# Mutating a nanobody against a DUF4258 domain-containing protein

The target was a DUF4258 domain-containing protein from Actinomycetota.

Target sequence: MESEPIILDSAHRHGVTDAAMLHALRYPVRHFVQDDAMTMFIGPDETGILVEVGVIEWHGVIAIAHAMRPARSKYLR

Starting nanobody, numbered sequentially along the chain: EVQLQASGGGLVQAGGSLRLSCAASRSIANVLLTGWYRQAPGKQRELVASIFFLGVTYYPDSVKGRFAISRDNAENTVYLQMNSLKPEDTAVYYCNTTLFGSEQFWGQGTQVTVSS

Folding the sequences together gives this model.
């Protein structure tokens, strides 16, 4: 059974719902590392709109620290 | 540090099945992904299956529907079930664990040979 990541307050800054973040992480189309050691995932929300979700890991804890809907176009090239 | 040990390879006739195992030296529940790669002589290593930290799987078209990756977090082991094997699947198979932050660890390969 998979544990869901903790969702930090910073992930809500742009109004993305928890459900949209989790859907994108379950069906990612791509991922890459950002400068601050965040792993960015690009994937669809429940309606098929691509969202970006930034994930960090520390001390064995996986947390969503960033989300934006729609995903920024620079991450789609 | 993650040490990976792959096993289960062998000689099999076309149409047959094999199950590969990859035992990890520590928990693989919180890694970014674990995957199986293969490399035939003279070819580049290619991904054949991956499983992400939330359990979603990916397969390239060449093996989709024939190969299945699974993970047993309690045993720190990842499996590759290979069905309907073809001579083109002959290769050394490697398992890999990728951490958040993109550091990778590789197991030693296990030979799979599919005879016609």
């Amino acid at each position: 059974m998979e544990s869901e990541p903790i969702i930090l307050d910073s992930a809500h800054r742009h109004g993305v719902t928890d459900a949209a973040m989790l859907h994108a992480l379950r069906y990612p189309v791509r991922h890459f590392v950002q400068d601050d050691a965040m792993t960015m995932f690009i994937g669809p929300d429940e309606t098929g709109i691509l969202v970006e979700v930034g994930v960090i890991e520390w001390h064995g804890v996986i947390a969503i620290a960033h989300a934006m809907r729609p995903a920024r176009s620079k991450y789609l090239r | 540090e993650v040490q990976l040990q792959a096993s289960g390879g062998g000689l099999v006739q076309a149409g047959g099945s094999l199950r590969l195992s990859c035992a990890a030296s520590r928990s693989i529940a919180n890694v970014l992904l674990t995957g199986w790669y293969r490399q035939a002589p003279g070819k580049q290593r290619e991904l054949v299956a991956s499983i992400f930290f939330l359990g979603v799987t990916y397969y390239p078209d060449s093996v989709k529907g024939r190969f299945a990756i699974s993970r047993d977090n309690a045993e720190n082991t990842v499996y590759l079930q290979m069905n309907s094997l073809k001579p083109e699947d002959t290769a050394v198979y490697y398992c890999n664990t990728t951490l958040f932050g993109s550091e990778q660890f590789w197991g030693q390969g296990t030979q799979v040979t599919v005879s016609s």

All structures and outcomes here were computed predictions, with no affinity measurements behind them.

## Step 1: V56A

V56A, in CDR2, made the modelled interaction much stronger, and this design became the incumbent. Valine had rested against the target's Arg26 and Pro28, whereas alanine kept only Pro28. The binder's Leu54 gained contacts with target Pro5 and Arg26, while framework Arg71 lost its salt bridge to target Glu2. The smaller side chain probably let CDR2 settle more closely against the helix carrying Arg26.

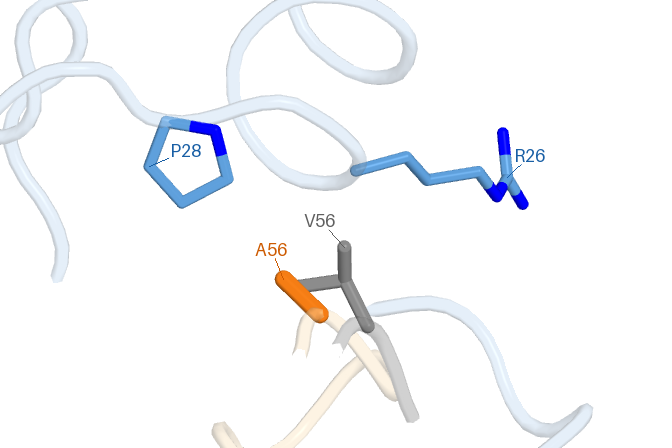
V56A beside target Arg26 and Pro28, with the old side chain in gray, the new one in orange and the target's residues in blue. These views use one predicted model apiece and draw its polar contacts as dashes; only those that persist from model to model count as bonds in the text.

## Step 2: L32M and F100L

Pairing L32M in CDR1 with F100L in CDR3 was far inferior by the score. In the incumbent, Leu32 and Phe100 both lay against the target's strand residues Thr39 and Phe41, and Phe100 also covered Val55, Glu57 and Ile62. The mutant could not be placed reliably. Losing the broad aromatic ring was a plausible cause, although the mutations were not separated.

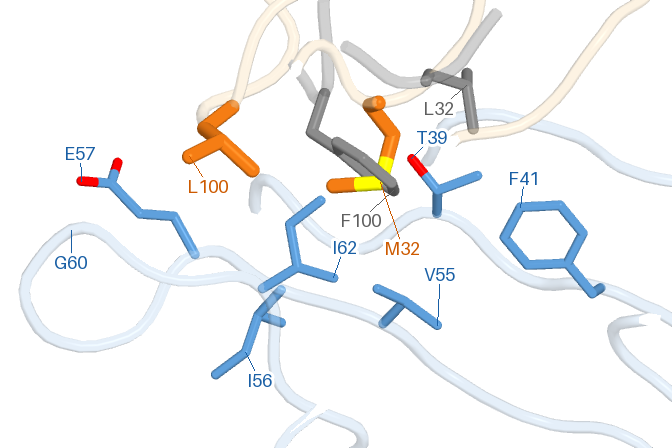
F100L and L32M with target Thr39, Phe41, Val55, Glu57 and Ile62.

## Step 3: T98V

With T98V in CDR3, the modelled interaction became much weaker. Neither side chain made a steady contact with the target, and the only loss was the packing of binder Asn30 against target Gly60. The contacts did not explain so large a drop. Valine replaces threonine's hydroxyl with a methyl, so perhaps that hydroxyl had supported the binder's own loop structure.

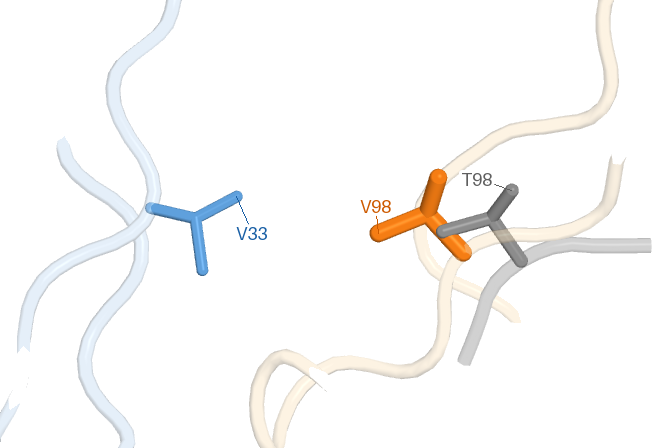
T98V with the target's Val33.

## Step 4: N30R and S102V

The design carrying N30R in CDR1 and S102V in CDR3 was far inferior by the score. Asn30 had hydrogen-bonded to the backbone of target Gly60 and leaned on Gly60 and Ile62, while Ser102 only grazed target Val33. No dependable pose emerged for the mutant. Arginine may have been too long for that spot, but the valine could not be cleared of blame.

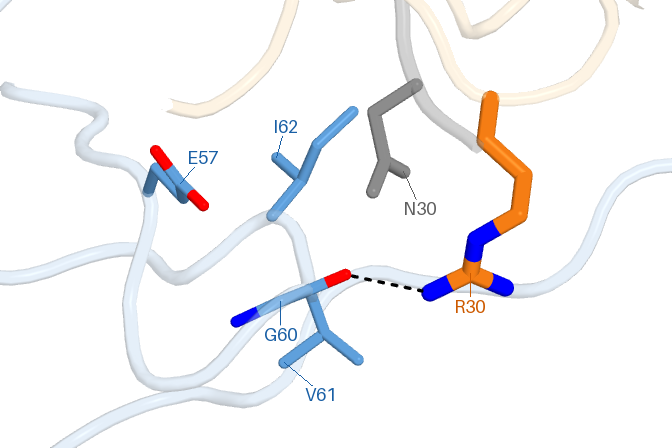
N30R among target Glu57, Gly60, Val61 and Ile62.

## Step 5: A29R and L54M

A29R in CDR1 and L54M in CDR2 together strengthened the modelled interaction, and both were carried forward. Met54 kept leucine's contacts with target Pro5, Leu25 and Arg26 and added Glu4, as might suit a longer, flexible hydrophobic chain. Arg29 brushed target Gly60 and Val61, where alanine had made no steady contact. Either mutation could have supplied the gain, which came despite lost packing of binder Asn30 on target Gly60 and binder Phe100 on target Glu57.

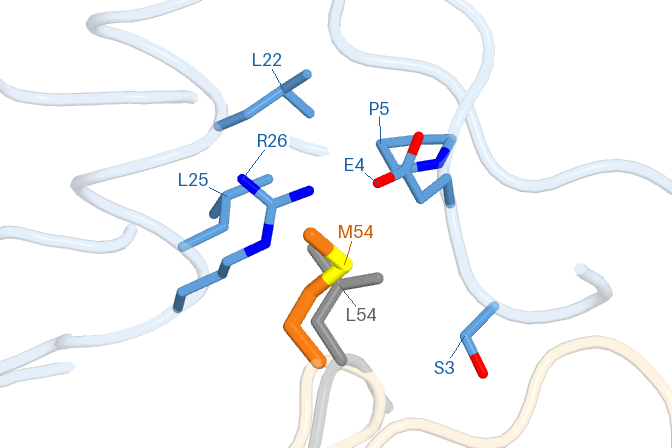
L54M beside target Glu4, Pro5, Leu25 and Arg26.

## Step 6: L32I, F53Y and Y58H

By the score, L32I with the CDR2 mutations F53Y and Y58H was far inferior to the incumbent. Ile32 kept target Phe41 and added Thr39, and position 58 stayed out of contact. Tyr53 retained target Ile62 and hydrogen-bonded to the backbone of Ser3, but lost phenylalanine's contact with Phe41. Trading aromatic packing for a polar bond may have been the costly part.

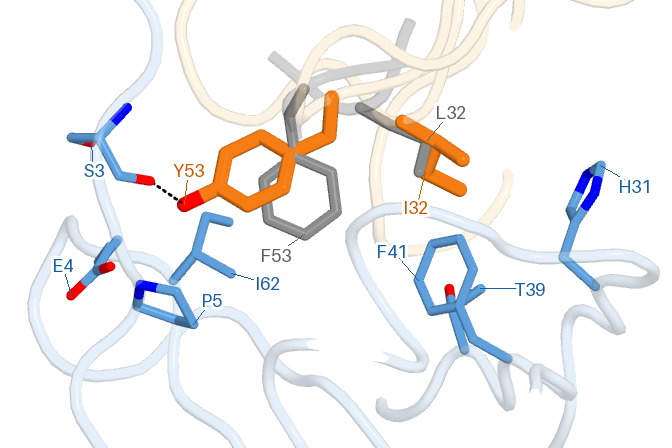
F53Y and L32I with target Ser3, Thr39, Phe41 and Ile62.

## Step 7: F52S

The single CDR2 mutation F52S greatly weakened the modelled interaction. Phe52 had lain against target His31 and Phe41, and serine held neither. The binder's Phe100 also lost target Phe41 and its Met54 lost Glu4, although its Phe53 picked up Val55. The ring at 52 therefore seemed to support an aromatic cluster that a small polar residue could not maintain.

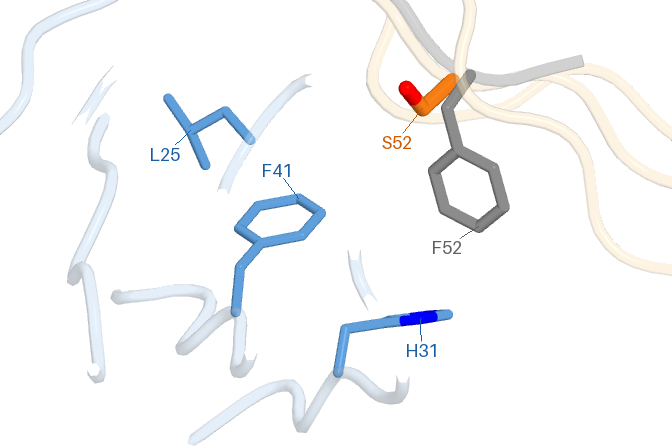
F52S beside target Leu25, His31 and Phe41.

## Step 8: L32K and Y58N

L32K with Y58N left the score essentially unchanged, so the incumbent stayed. Lys32 preserved leucine's contact with target Phe41 and added both packing and a hydrogen bond with Thr39. Lysine can do this because it offers a hydrocarbon stem with a polar tip. Neither residue at 58 engaged the target, and the contacts did not reveal why the new bond brought no net gain.

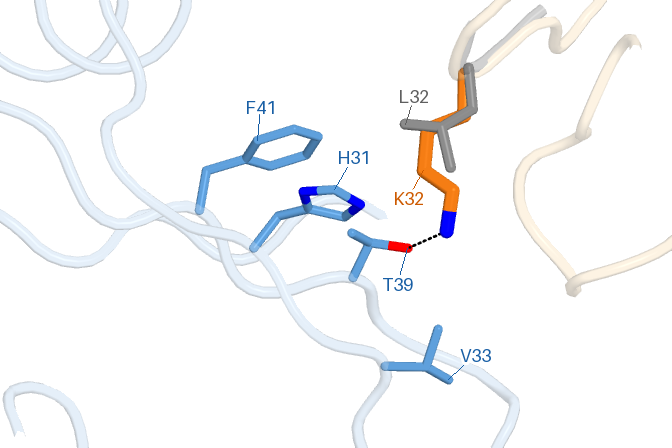
L32K with target His31, Val33, Thr39 and Phe41.

## Step 9: L32Y, M54F and Y58P

Combining L32Y, M54F and Y58P gave a design far inferior by the score. Leu32 had touched target Phe41, and Met54 had spanned target Glu4, Pro5, Leu25 and Arg26, but the mutant's placement was too uncertain for comparison. Rigid rings may have crowded those sites, or proline may have distorted the backbone at 58.

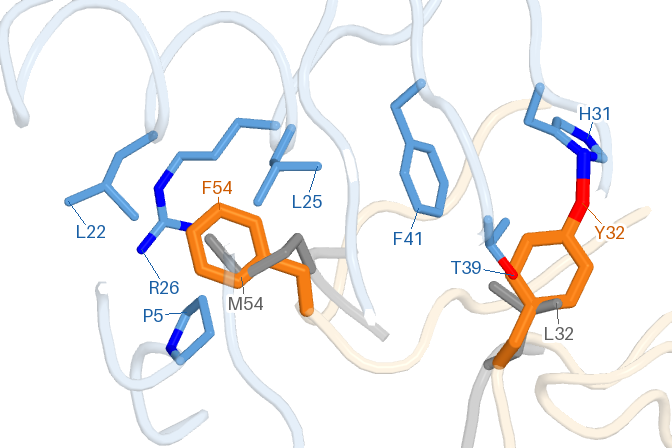
M54F and L32Y with target Pro5, Leu25, Arg26, Thr39 and Phe41.

## Step 10: N30T, L32K and L33V

The CDR1 mutations N30T, L32K and L33V were together superior by the score and defined the new incumbent. Thr30 kept asparagine's contacts with target Glu57 and Ile62 and added Gly60 and Val61. Lys32 again hydrogen-bonded to target Thr39 while lying against Thr39 and Phe41, and binder Val33 gave up leucine's faint touch on target His31. The binder's Phe53 and Phe100 gained target Pro5 and Glu57, respectively.

Since L32K had brought no gain alongside Y58N, the mutations at 30 or 33 probably contributed, perhaps through threonine's compact fit.

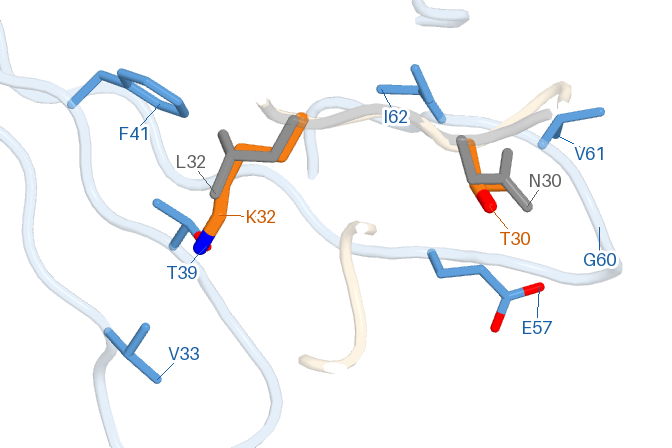
N30T and L32K with target Thr39, Phe41, Glu57, Gly60, Val61 and Ile62.

## Step 11: R29M, T30M and K32Q

The modelled interaction grew much weaker with R29M, T30M and K32Q. Met29 remained marginal, and Met30 touched the same target residues as threonine. Gln32 kept the hydrogen bond to target Thr39 but no longer packed against Thr39 or Phe41. The binder's Phe53 and Phe100 also lost target Pro5 and Glu57. A new hydrogen bond from binder Asn73 to the backbone of target Met1 apparently could not offset the lost packing.

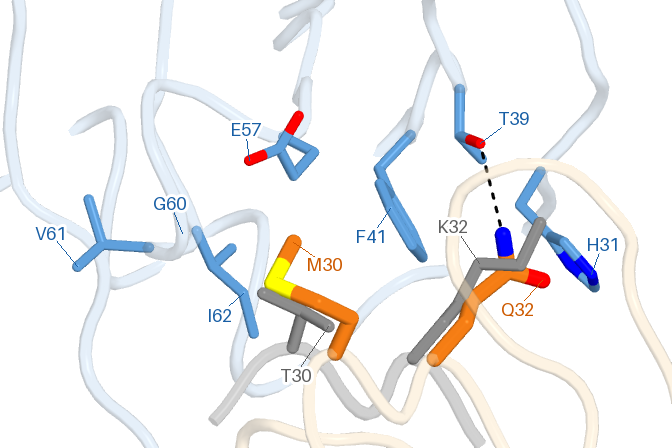
T30M and K32Q with target Thr39, Phe41, Glu57 and Ile62.

## Step 12: S27T and Y58R

S27T in CDR1 and Y58R scored about level with the incumbent and were not retained. Thr27 lost serine's glancing contact with target Glu2. Arg58 reached the backbone of target Pro28 with a hydrogen bond, where tyrosine had made no steady contact. Such a peripheral bond may be worth little because it competes with water.

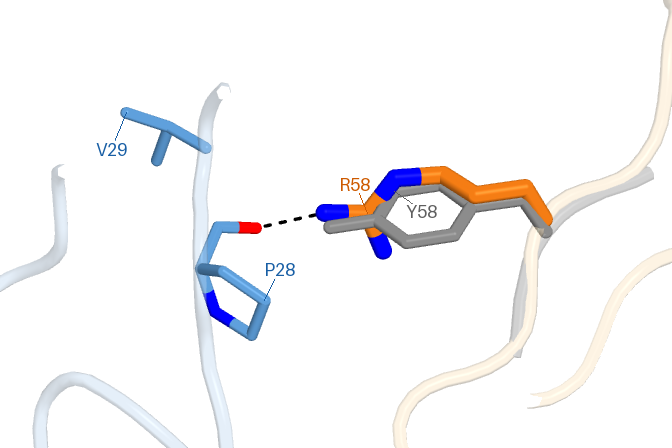
Y58R beside target Pro28 and Val29.

## Step 13: F53E

On its own, F53E was far inferior by the score. Phe53 had nestled among target Ser3, Pro5, Leu25, Phe41 and Ile62. The mutant adopted a different pose, in which Glu53 made only a backbone hydrogen bond with target Glu57. Burying a carboxylate in the original, largely hydrophobic site was probably too costly.

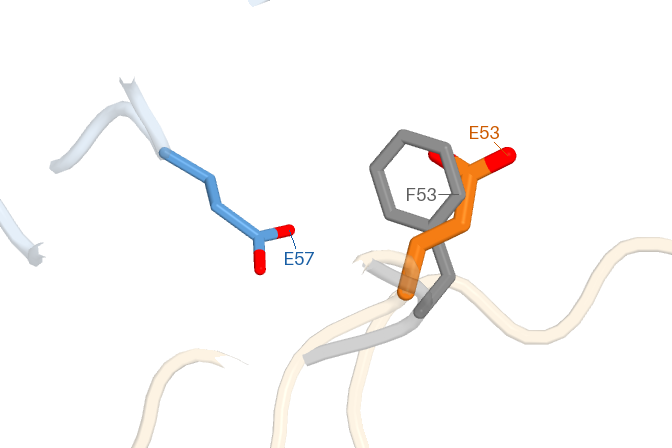
F53E near target Glu57, with the old binder laid onto the new pose.

## Step 14: T30I and F100L

T30I plus F100L weakened the modelled interaction. Ile30 kept threonine's partners except target Gly60. Leu100 held target Val55 and Ile62 and added Ile56 and a backbone hydrogen bond with Thr39, but lost the ring's packing on Thr39, Phe41 and Glu57. The binder's Lys32 also let go of target Thr39, and its Phe53 of Pro5. Leucine seemed too small to span these strands, though its effect was not isolated.

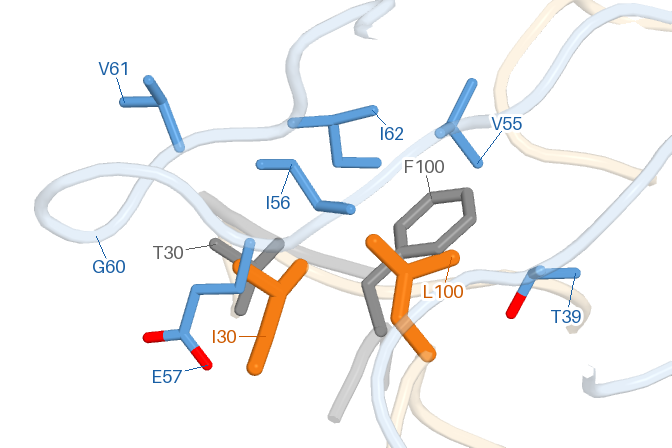
F100L and T30I with target Thr39, Val55, Ile56, Glu57, Gly60 and Ile62.

## Step 15: R29W, F100W and S102G

R29W, F100W and S102G together proved far inferior by the score. Trp100 reached the same target residues as phenylalanine, while Trp29 and Gly102 lost their predecessors' light contacts. Binder Phe53 gained target Val55, but binder Thr30 came away from Glu57, Val61 and Ile62. Either bulky tryptophan could have displaced CDR1, and glycine may have loosened CDR3.

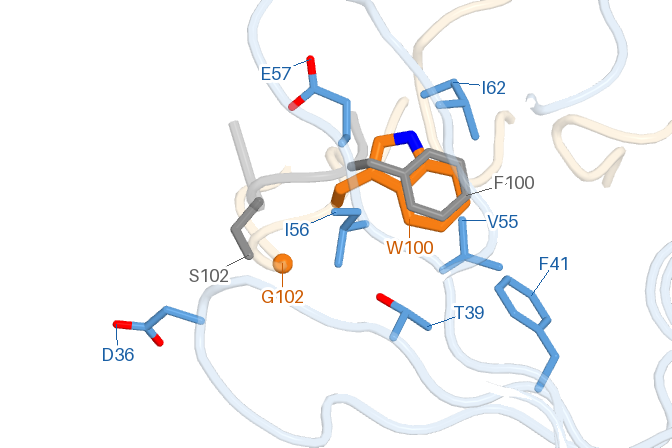
F100W and S102G with target Asp36, Thr39, Phe41, Val55, Glu57 and Ile62.

## Step 16: S27D, R29N and F100P

After S27D, R29N and F100P, the design was far inferior by the score, and no trustworthy pose was found. Ser27 and Arg29 had only skimmed the target, whereas Phe100 had lain across its strands. Proline was thus the likeliest culprit, since it removes the aromatic ring and constrains the backbone.

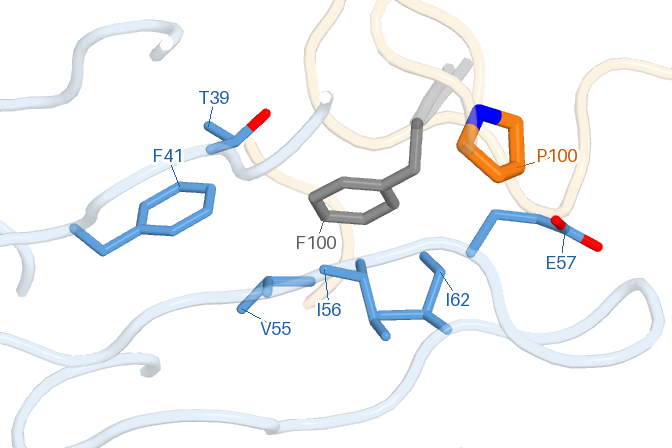
F100P among target Thr39, Phe41, Val55, Glu57 and Ile62.

## Step 17: F52Y and F100V

A weaker modelled interaction followed F52Y and F100V. Tyr52 kept the packing on target His31 and Phe41 and added a hydrogen bond to His31. Val100 touched target Val55, Ile56 and Ile62 but fell short of Thr39, Phe41 and Glu57. Binder Arg29 gained packing on target Val61, and binder Thr30 lost Ile62. The reduced reach at 100 probably outweighed anything tyrosine offered.

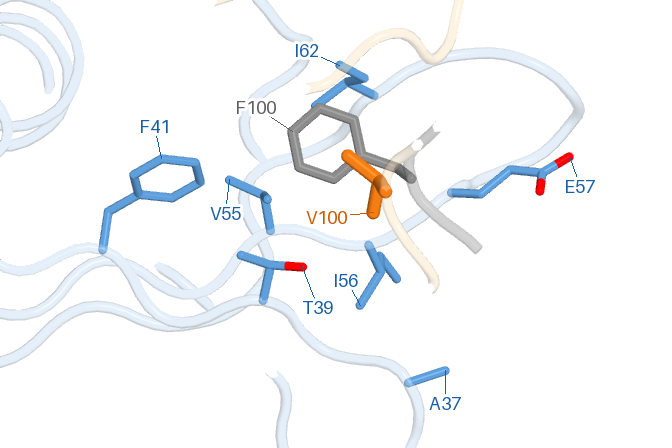
F100V with target Thr39, Phe41, Val55, Ile56, Glu57 and Ile62.

## Step 18: M54L, A56T and Y58D

Changing CDR2 by M54L, A56T and Y58D made the modelled interaction much weaker. Leu54 kept target Leu25 and Arg26 but lost Pro5, and Thr56 lost Pro28. Both formed backbone hydrogen bonds with target Arg26, while Asp58 made no steady contact. Binder Phe53 lost target Pro5, and binder Phe100 lost Thr39 and Glu57. The salt bridge from binder Arg71 to target Glu2 returned, suggesting that a branched residue at 56 encouraged a seating like the starting one.

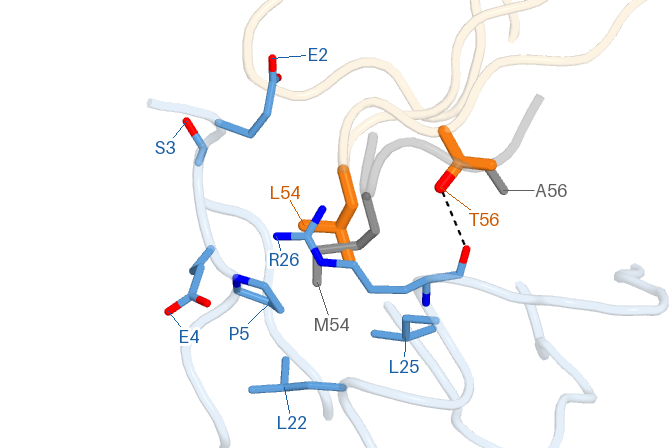
M54L and A56T with target Glu2, Pro5, Leu25 and Arg26.

## Step 19: S27G and F53L

S27G with F53L was far inferior by the score, and the mutant could not be positioned with confidence. Ser27 had hardly reached target Glu2, while Phe53 had bridged from target Ser3 and Pro5 to Leu25, Phe41 and Ile62. Hydrophobicity without the flat ring may have been insufficient, although added flexibility from glycine could also have mattered.

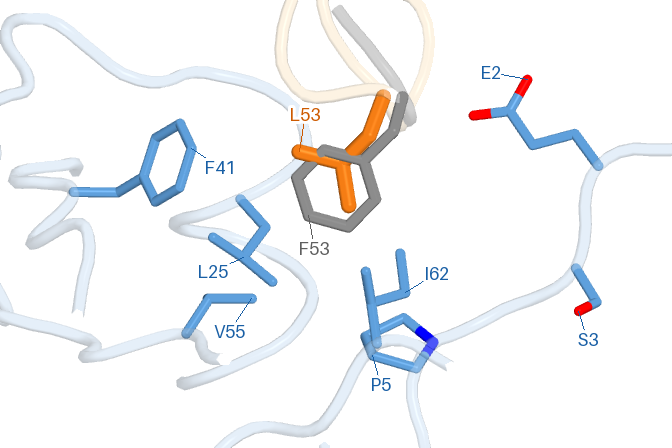
F53L among target Ser3, Pro5, Leu25, Phe41 and Ile62.

## The final design: A29R, N30T, L32K, L33V, L54M and V56A

The incumbent from step 10 was the best design overall, far superior to the start by the score, and its interface was predicted with confidence.

Final sequence: EVQLQASGGGLVQAGGSLRLSCAASRSIRTVKVTGWYRQAPGKQRELVASIFFMGATYYPDSVKGRFAISRDNAENTVYLQMNSLKPEDTAVYYCNTTLFGSEQFWGQGTQVTVSS

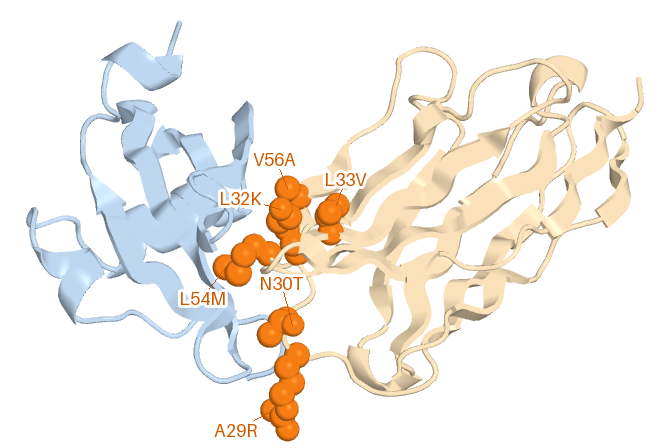
The whole final complex, with the target in pale blue, the binder in pale orange and the side chains that differ from the start as orange spheres.

## What this target wanted from a binder

The predictions favored an aromatic core of binder Phe52, Phe53 and Phe100 around the target's Phe41. Phe52 also covered target His31, Phe53 filled the hydrophobic site by Pro5, Leu25 and Ile62, and Phe100 spanned Thr39, Val55, Glu57 and Ile62. Every design that replaced one of these rings was inferior by the score, although only F52S and F53E were tested alone.

Around that core, the models preferred a small alanine at 56 against target Pro28, the only gain traced to a single mutation. With less certainty, they favored a flexible methionine at 54 on the target helix, a compact threonine at 30 near target Gly60, and a lysine at 32 that both packed and hydrogen-bonded at target Thr39.

The predictions argued against a negative charge at 53, smaller side chains in the core, branched residues at 56, and valine in place of binder Thr98, despite that residue's lack of steady target contact. Above all, new hydrogen bonds and salt bridges did not rescue the modelled interaction when packing in the core was lost.